How can a small protein grip a surface made largely of charged and polar side chains, which water already solvates well? That is the problem posed by this site on a putative bacterial transcriptional regulator. Its helices and strands present lysine, arginine, glutamate and asparagine, with a few aromatic rings and leucines among them.

The target sequence is: MLPVKRQNLGELEMAVLEHLWTSASGDAKGVHKSIGTQRGISLNTIQSTLERLFRKQLLKREKISHSYVYSPSVQRGELMTQLIDDVVKTLSGGKTDYLLSAFIDYAAREDESSLDRLEQLIAQRRADEPSDKNE

The starting design, a helical minibinder of 77 residues, is: DELEDAQQKAFTYQMDEVEKEAEKRGVNYRNEKELTPKDILIFAEVFLELYNKLSPEQREIIKDFHYDLLYDLLYNQ

Computed backbone of the complex, before any changes:
Amino acid sequence: MLPVKRQNLGELEMAVLEHLWTSASGDAKGVHKSIGTQRGISLNTIQSTLERLFRKQLLKREKISHSYVYSPSVQRGELMTQLIDDVVKTLSGGKTDYLLSAFIDYAAREDESSLDRLEQLIAQRRADEPSDKNE
Amino acid sequence: DELEDAQQKAFTYQMDEVEKEAEKRGVNYRNEKELTPKDILIFAEVFLELYNKLSPEQREIIKDFHYDLLYDLLYNQ
């Protein structure tokens, strides 16, 4: 069926984000050297991509010595949460169980440790929840 | 290299000026809400106006990413 994308991120935009999530920050020259040169992508295209991500509020920037230095304004987990929320709102008909099942299946296919981390987060959430039946 | 340094500096100068001018016209360049079509047209107008105020040398240095950004702003929302 139709994909749901509120943040319409192209392959290059994702590559730049992945780089900056790893390196914490970088200017256009540094990003170009890291991922642009071997892909045959010009500095101009890297700069345009950084600016698009900044306008989408996925990056922030600071002017240092006549150049912008970019860094992530949202982390990978925050972006994943936003995408999941968009899918629920668009495809859900209100059925979060369907989405939760699909998410669990996806995580299990990608990395078994993701299921362990998810289990830990669920346990943490339940530990923080007030019990209404234990008096 | 020195060409890349000049390109990075020219880009930085131009976008800093665009952001300032757009804010004067009531458009938040880094908007937490989606930009309206009117806001997009204001950004495009500011891009063109400030680009045309640059020296011929400065325009040549940045014209490729200027047009790439302008195209993206108008057509790839």

All structures and binding effects described here are computed predictions, not laboratory measurements. Each variant carries one mutation in the binder and is compared with the working design, meaning the best design up to that point.

## Variant 1: F11P

Q: What is F11P predicted to do to the interaction with the target?

A: It loosens the modelled interaction. In binder helix 1, F11 rests against target Q47, E51 and Y68, and with proline there the binder cannot be placed with confidence. Proline removes the phenyl ring and lacks the backbone NH that a helix uses for hydrogen bonding, so either loss could be responsible. The working design keeps F11.

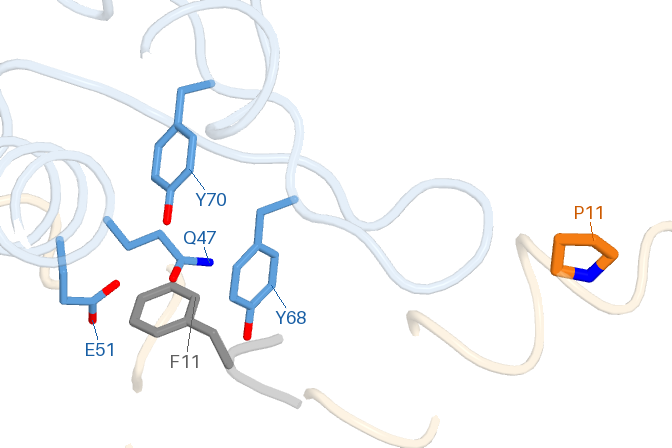
F11P is laid onto the earlier design's pose, with the old side chain in gray, the new one in orange, and target Q47, E51, Y68 and Y70 in blue. Here and below, any dashes link polar atoms that lie close in one sampled model; the text counts only contacts that most of the models share.

## Variant 2: N31K

Q: Is predicted binding impaired by N31K?

A: Yes, it is predicted to suffer. Binder loop residue N31 hydrogen bonds through its backbone to target Q57, whereas the lysine variant has no reliable pose. Lysine has the same backbone groups, so the cause may be indirect, perhaps a loop shape that asparagine adopts more readily. N31 stays.

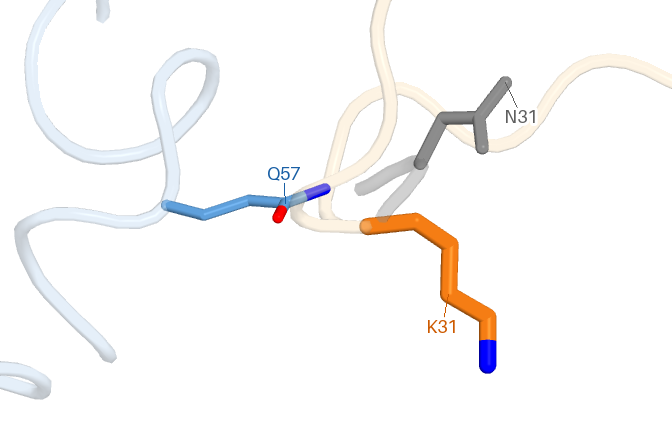
N31K is laid onto the earlier design's pose beside target Q57.

## Variant 3: Y29D

Q: Consider Y29D. Does it raise, lower or preserve predicted binding?

A: It lowers predicted binding. From the binder loop, Y29 hydrogen bonds to target E51 and lies against E51, F54 and R55. With aspartate, the binder's placement becomes uncertain. The short side chain probably cannot cover the same surface, and it would bring negative charge toward target E51. Y29 is retained.

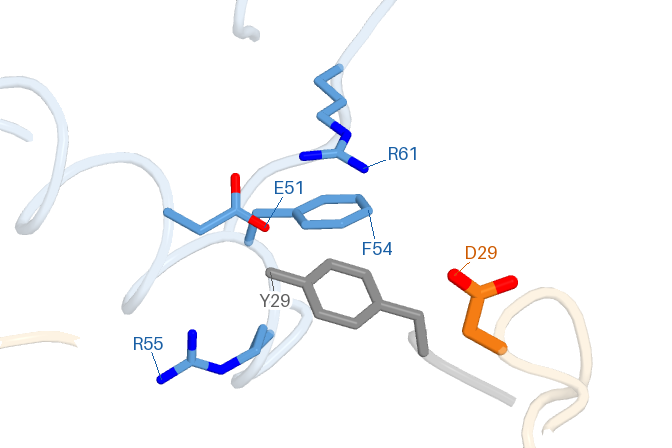
Y29D is shown with target E51, F54, R55 and R61.

## Variant 4: T12V

Q: What does T12V do to the modelled interaction?

A: Nothing notable; the interaction is predicted to hold. T12, in binder helix 1, nestles against target K63, H66, S67 and Y68 and hydrogen bonds to the H66 backbone. Valine keeps the packing but loses that bond, and the bonds from binder E4 to target H32 and binder Q8 to target D27 also go. The shared branched shape seems to matter more than the hydroxyl. With no gain, T12 stays.

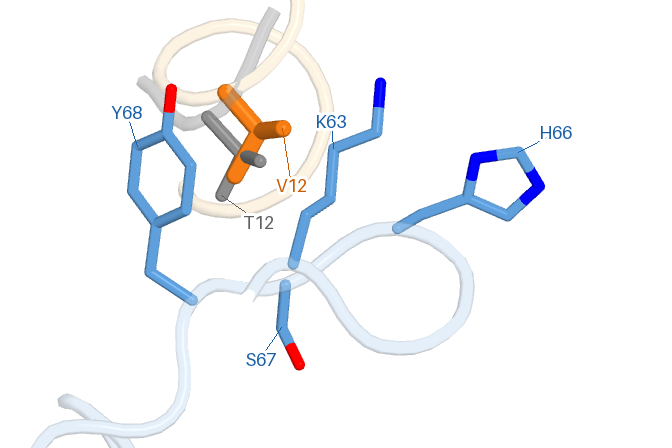
T12V is shown with target K63, H66, S67 and Y68.

## Variant 5: R30V

Q: Is binding expected to be impaired by R30V?

A: No, predicted binding is preserved. Arginine and valine both lean on target F54 from this binder loop position, and the variant adds a salt bridge between binder D1 and target K29. Nonpolar contact with the ring may be enough here, even without the positive charge. The working design keeps R30.

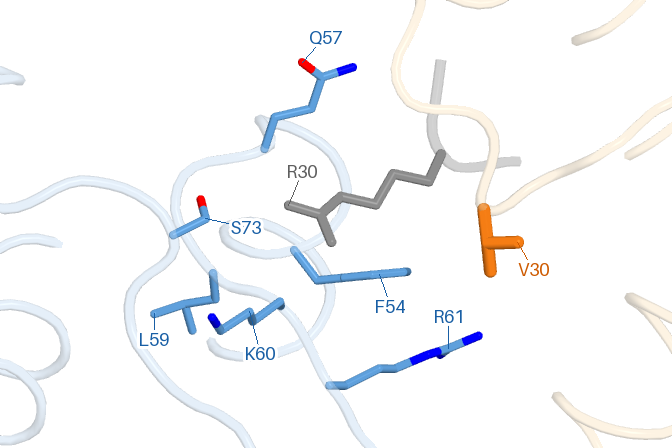
R30V appears among target F54, Q57, L59, K60, R61 and S73.

## Variant 6: F11S

Q: Consider F11S. Does computed binding rise, fall or hold?

A: Computed binding falls. Serine replaces the helix 1 ring that meets target Q47, E51 and Y68, and no dependable pose emerges. Unlike proline, serine retains its backbone NH, so the two results together suggest that losing the large nonpolar side chain is costly in itself. F11 remains.

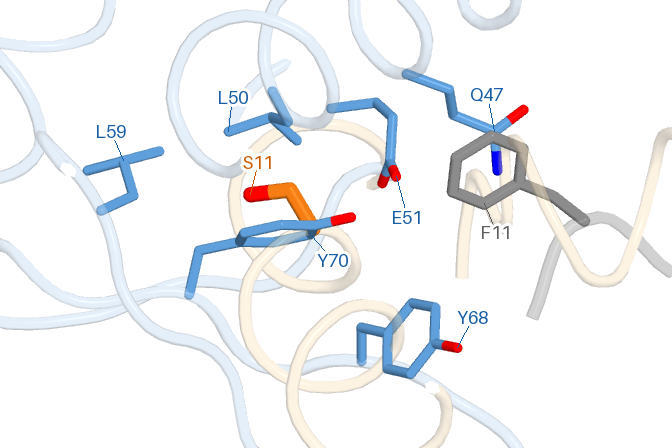
F11S is laid onto the earlier design's pose near target Q47, L50, E51, L59, Y68 and Y70.

## Variant 7: I61L

Q: How does I61L affect the predicted interaction?

A: It tightens the predicted interaction. I61, in binder helix 3, has no lasting contact with the target, while L61 hydrogen bonds through its backbone to target N44. Packing against target E51 passes from binder F11 and M15 to F65, and binder L69 leaves target S48. Leucine suits helices better than isoleucine, so it may help by adjusting how helix 3 sits. I61L enters the working design.

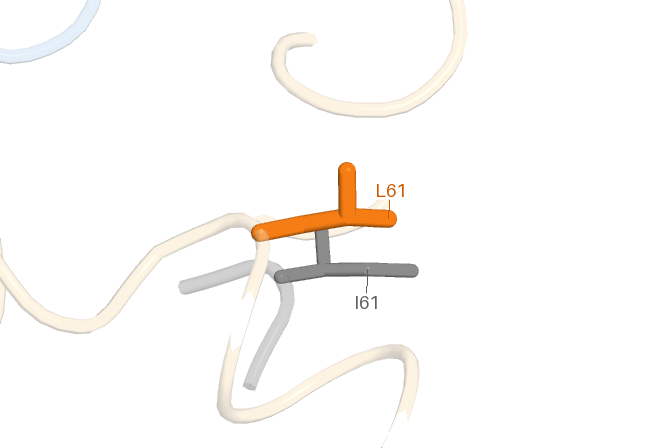
I61L is shown with no target residue close enough to draw.

## Variant 8: L35Y

Q: Does L35Y impair modelled binding?

A: Not at all; modelled binding is enhanced. Binder loop residue L35 makes no steady contact, and tyrosine only grazes target R55. Elsewhere, binder F11 and M15 return to target E51, and binder F43 settles against target R55. Losses include the bond from binder L61 to target N44 and the salt bridge from binder D72 to target R55. The benefit may come from this repacking more than from tyrosine's own contact. L35Y is carried forward with I61L.

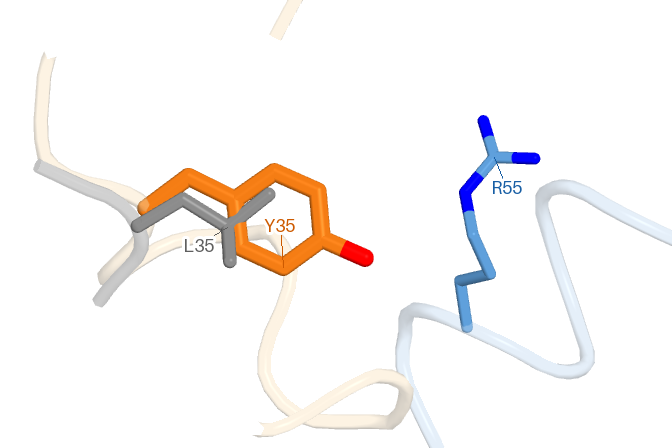
L35Y is shown beside target R55, with the old binder laid onto the new pose.

## Variant 9: F47M

Q: Consider F47M. Does it raise, lower or preserve expected affinity?

A: It lowers expected affinity. Neither residue at this position in binder helix 2 touches the target consistently. Binder R30 loses its hold on target Q57 and the F54 backbone, while helix 3 gains hydrogen bonds to target N44. These mixed changes do not explain the result, though the ring may support the binder's own fold. F47 stays.

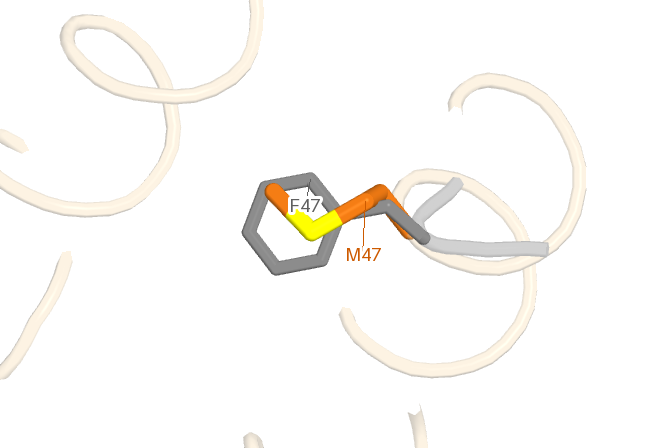
F47M is shown with no target residue within drawing range.

## Variant 10: F43V

Q: What does F43V do to the computed interaction?

A: Very little; the computed interaction holds. F43, in binder helix 2, lies against target R55, a contact the smaller valine gives up. Binder D72 regains its salt bridge to that arginine, and binder Y29 and L69 pack against target E51, which may compensate. The working design retains F43.

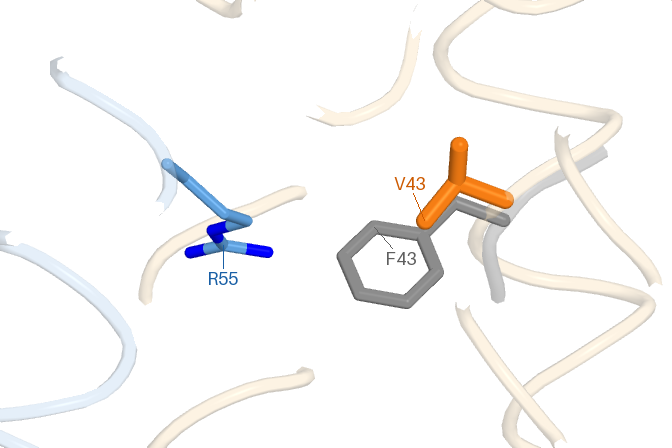
F43V is shown next to target R55.

## Variant 11: K9L

Q: Is predicted binding impaired by K9L?

A: Yes, it is predicted to weaken. Lysine and leucine both reach target H66 from binder helix 1. However, binder Q8 loses contact with target A28, and the backbone of binder T12 loses its bond to target Y68, although hydrogen bonds form elsewhere. Leucine may disturb the seating of helix 1, but the contacts give no clear cause. K9 is kept.

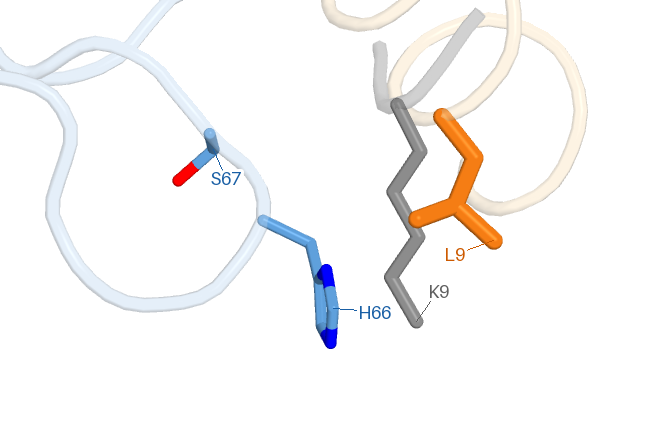
K9L is shown with target H66 and S67.

## Variant 12: E32N

Q: Consider E32N. Is modelled binding raised, lowered or preserved?

A: Modelled binding is lowered sharply. In the working design, loop residue E32 engages target R55 through a salt bridge, packing and a hydrogen bond between their backbones. Asparagine, shorter and neutral, merely brushes target Q57. Binder D72 picks up a salt bridge to target R55 without rescuing the variant, which suggests that the charge and reach of glutamate matter at this particular spot. E32 stays.

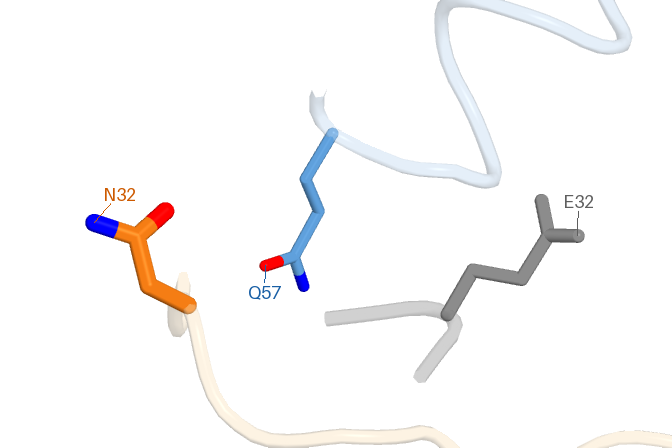
E32N is shown near target Q57, with the old binder laid onto the new pose.

## Variant 13: F65A

Q: What is F65A expected to do to the interaction?

A: It is expected to tighten it. F65, in binder helix 3, contacts target N44, Q47 and S48, while alanine reaches only N44. The backbone of binder L61 bonds to target N44 again, binder R30 bonds to target S73, and binder Y29 packs against target E51. Some contacts go, including the salt bridge from binder D72 to target R52. A methyl group may let the helix settle more comfortably on this polar patch than a bulky ring does. F65A joins the working design.

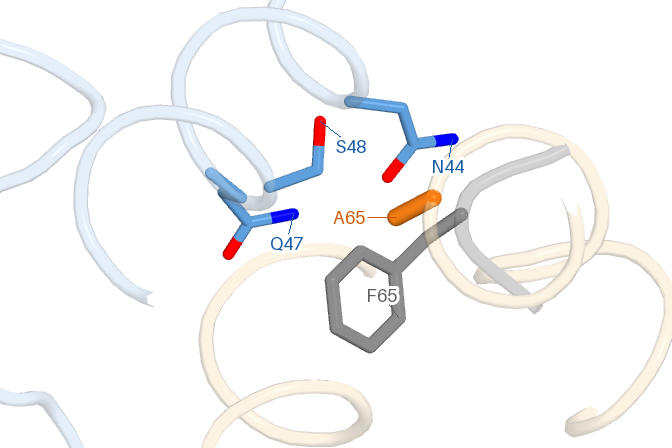
F65A is shown with target N44, Q47 and S48.

## Variant 14: D1L

Q: Does D1L impair computed binding?

A: Yes, computed binding is severely impaired. D1, at the binder's N-terminus, only skims target K29, and leucine finds no stable partner. The pose shifts, and binder Q8, R30 and E32 lose contacts with target D27, S73 and R55, respectively. A negative charge near the lysine might help orient the binder, but so faint a contact hardly explains so large an effect. D1 remains.

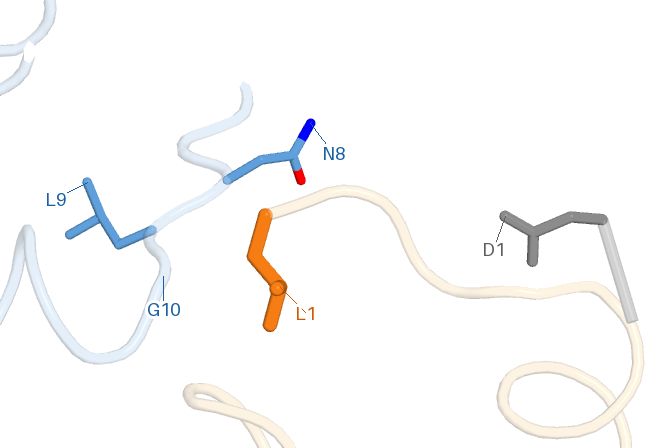
D1L is shown with target N8, L9 and G10, with the old binder laid onto the new pose.

## Variant 15: L69R

Q: Consider L69R. Does it raise, lower or preserve predicted affinity?

A: It lowers predicted affinity greatly. L69, in binder helix 3, fits against target S48 and E51, whereas arginine makes only glancing contact with target R52 and R55. Binder Y29 loses its grip on target E51 and R55, and binder E19 ends up near the like charge of target E51. A long, positive side chain beside these arginines probably causes repulsion that unsettles the wider interface. L69 is retained.

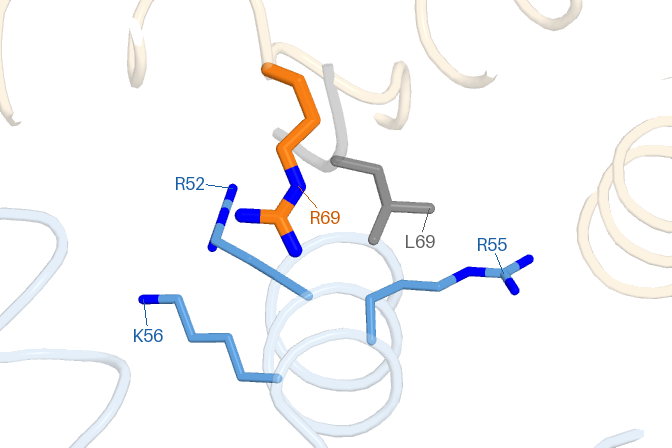
L69R is shown with target R52, R55 and K56, with the old binder laid onto the new pose.

## Variant 16: F11Y

Q: What does F11Y do to the modelled interaction?

A: It loosens the modelled interaction. In helix 1 of the working design, F11 touches target Q47 and E51. Tyrosine stays against Q47 and hydrogen bonds to its backbone, but no longer packs against E51. The new bond may not repay the lost packing and the cost of taking a hydroxyl out of water. F11 stays.

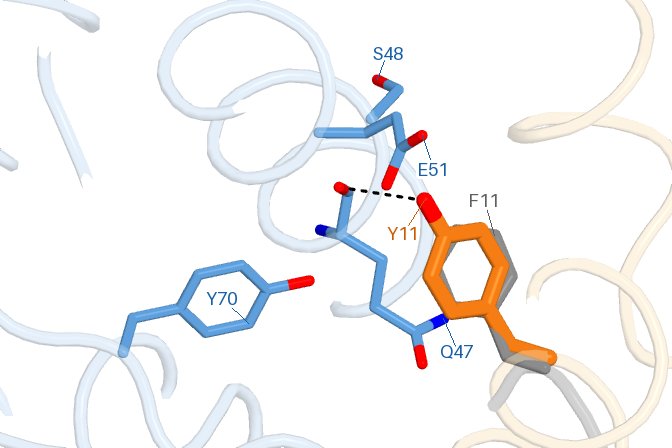
F11Y is shown with target Q47, S48, E51 and Y70.

## What the target wants from a binder

The best design of the series combines I61L, L35Y and F65A. It is predicted to bind far better than the starting design, and its interface is modelled with confidence.

Its sequence is: DELEDAQQKAFTYQMDEVEKEAEKRGVNYRNEKEYTPKDILIFAEVFLELYNKLSPEQRELIKDAHYDLLYDLLYNQ

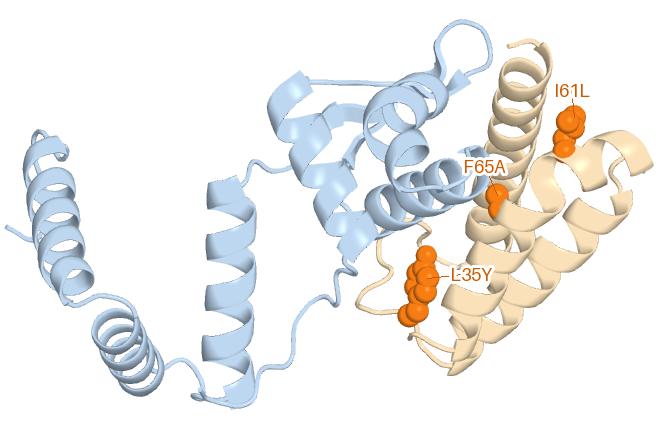
The whole final complex is shown with the target in pale blue, the binder in pale orange, and binder Y35, L61 and A65 as orange spheres.

Along binder helix 1, the predictions favor phenylalanine at position 11, against target Q47 and E51, over proline, serine or tyrosine. Position 12 accepts either threonine or valine, while position 9 does better with lysine than leucine. Binder D5, D16 and E19 pair with target K29, K63 and R61, respectively, although no variant tests them.

In the binder loop, the predictions favor tyrosine at 29 across target E51, F54 and R55, and especially glutamate at 32 opposite target R55. They also prefer asparagine to lysine at 31 and tyrosine to leucine at 35. In helix 3, they favor leucine at 61, a small alanine at 65 beside target N44, and an uncharged leucine at 69 against target S48 and E51.

The changes most strongly disfavored are arginine at binder position 69 and the replacement of acidic E32 with asparagine or D1 with leucine. Positions with little direct contact, such as binder D1 and F47, deserve care too, because predicted binding can fall when they change.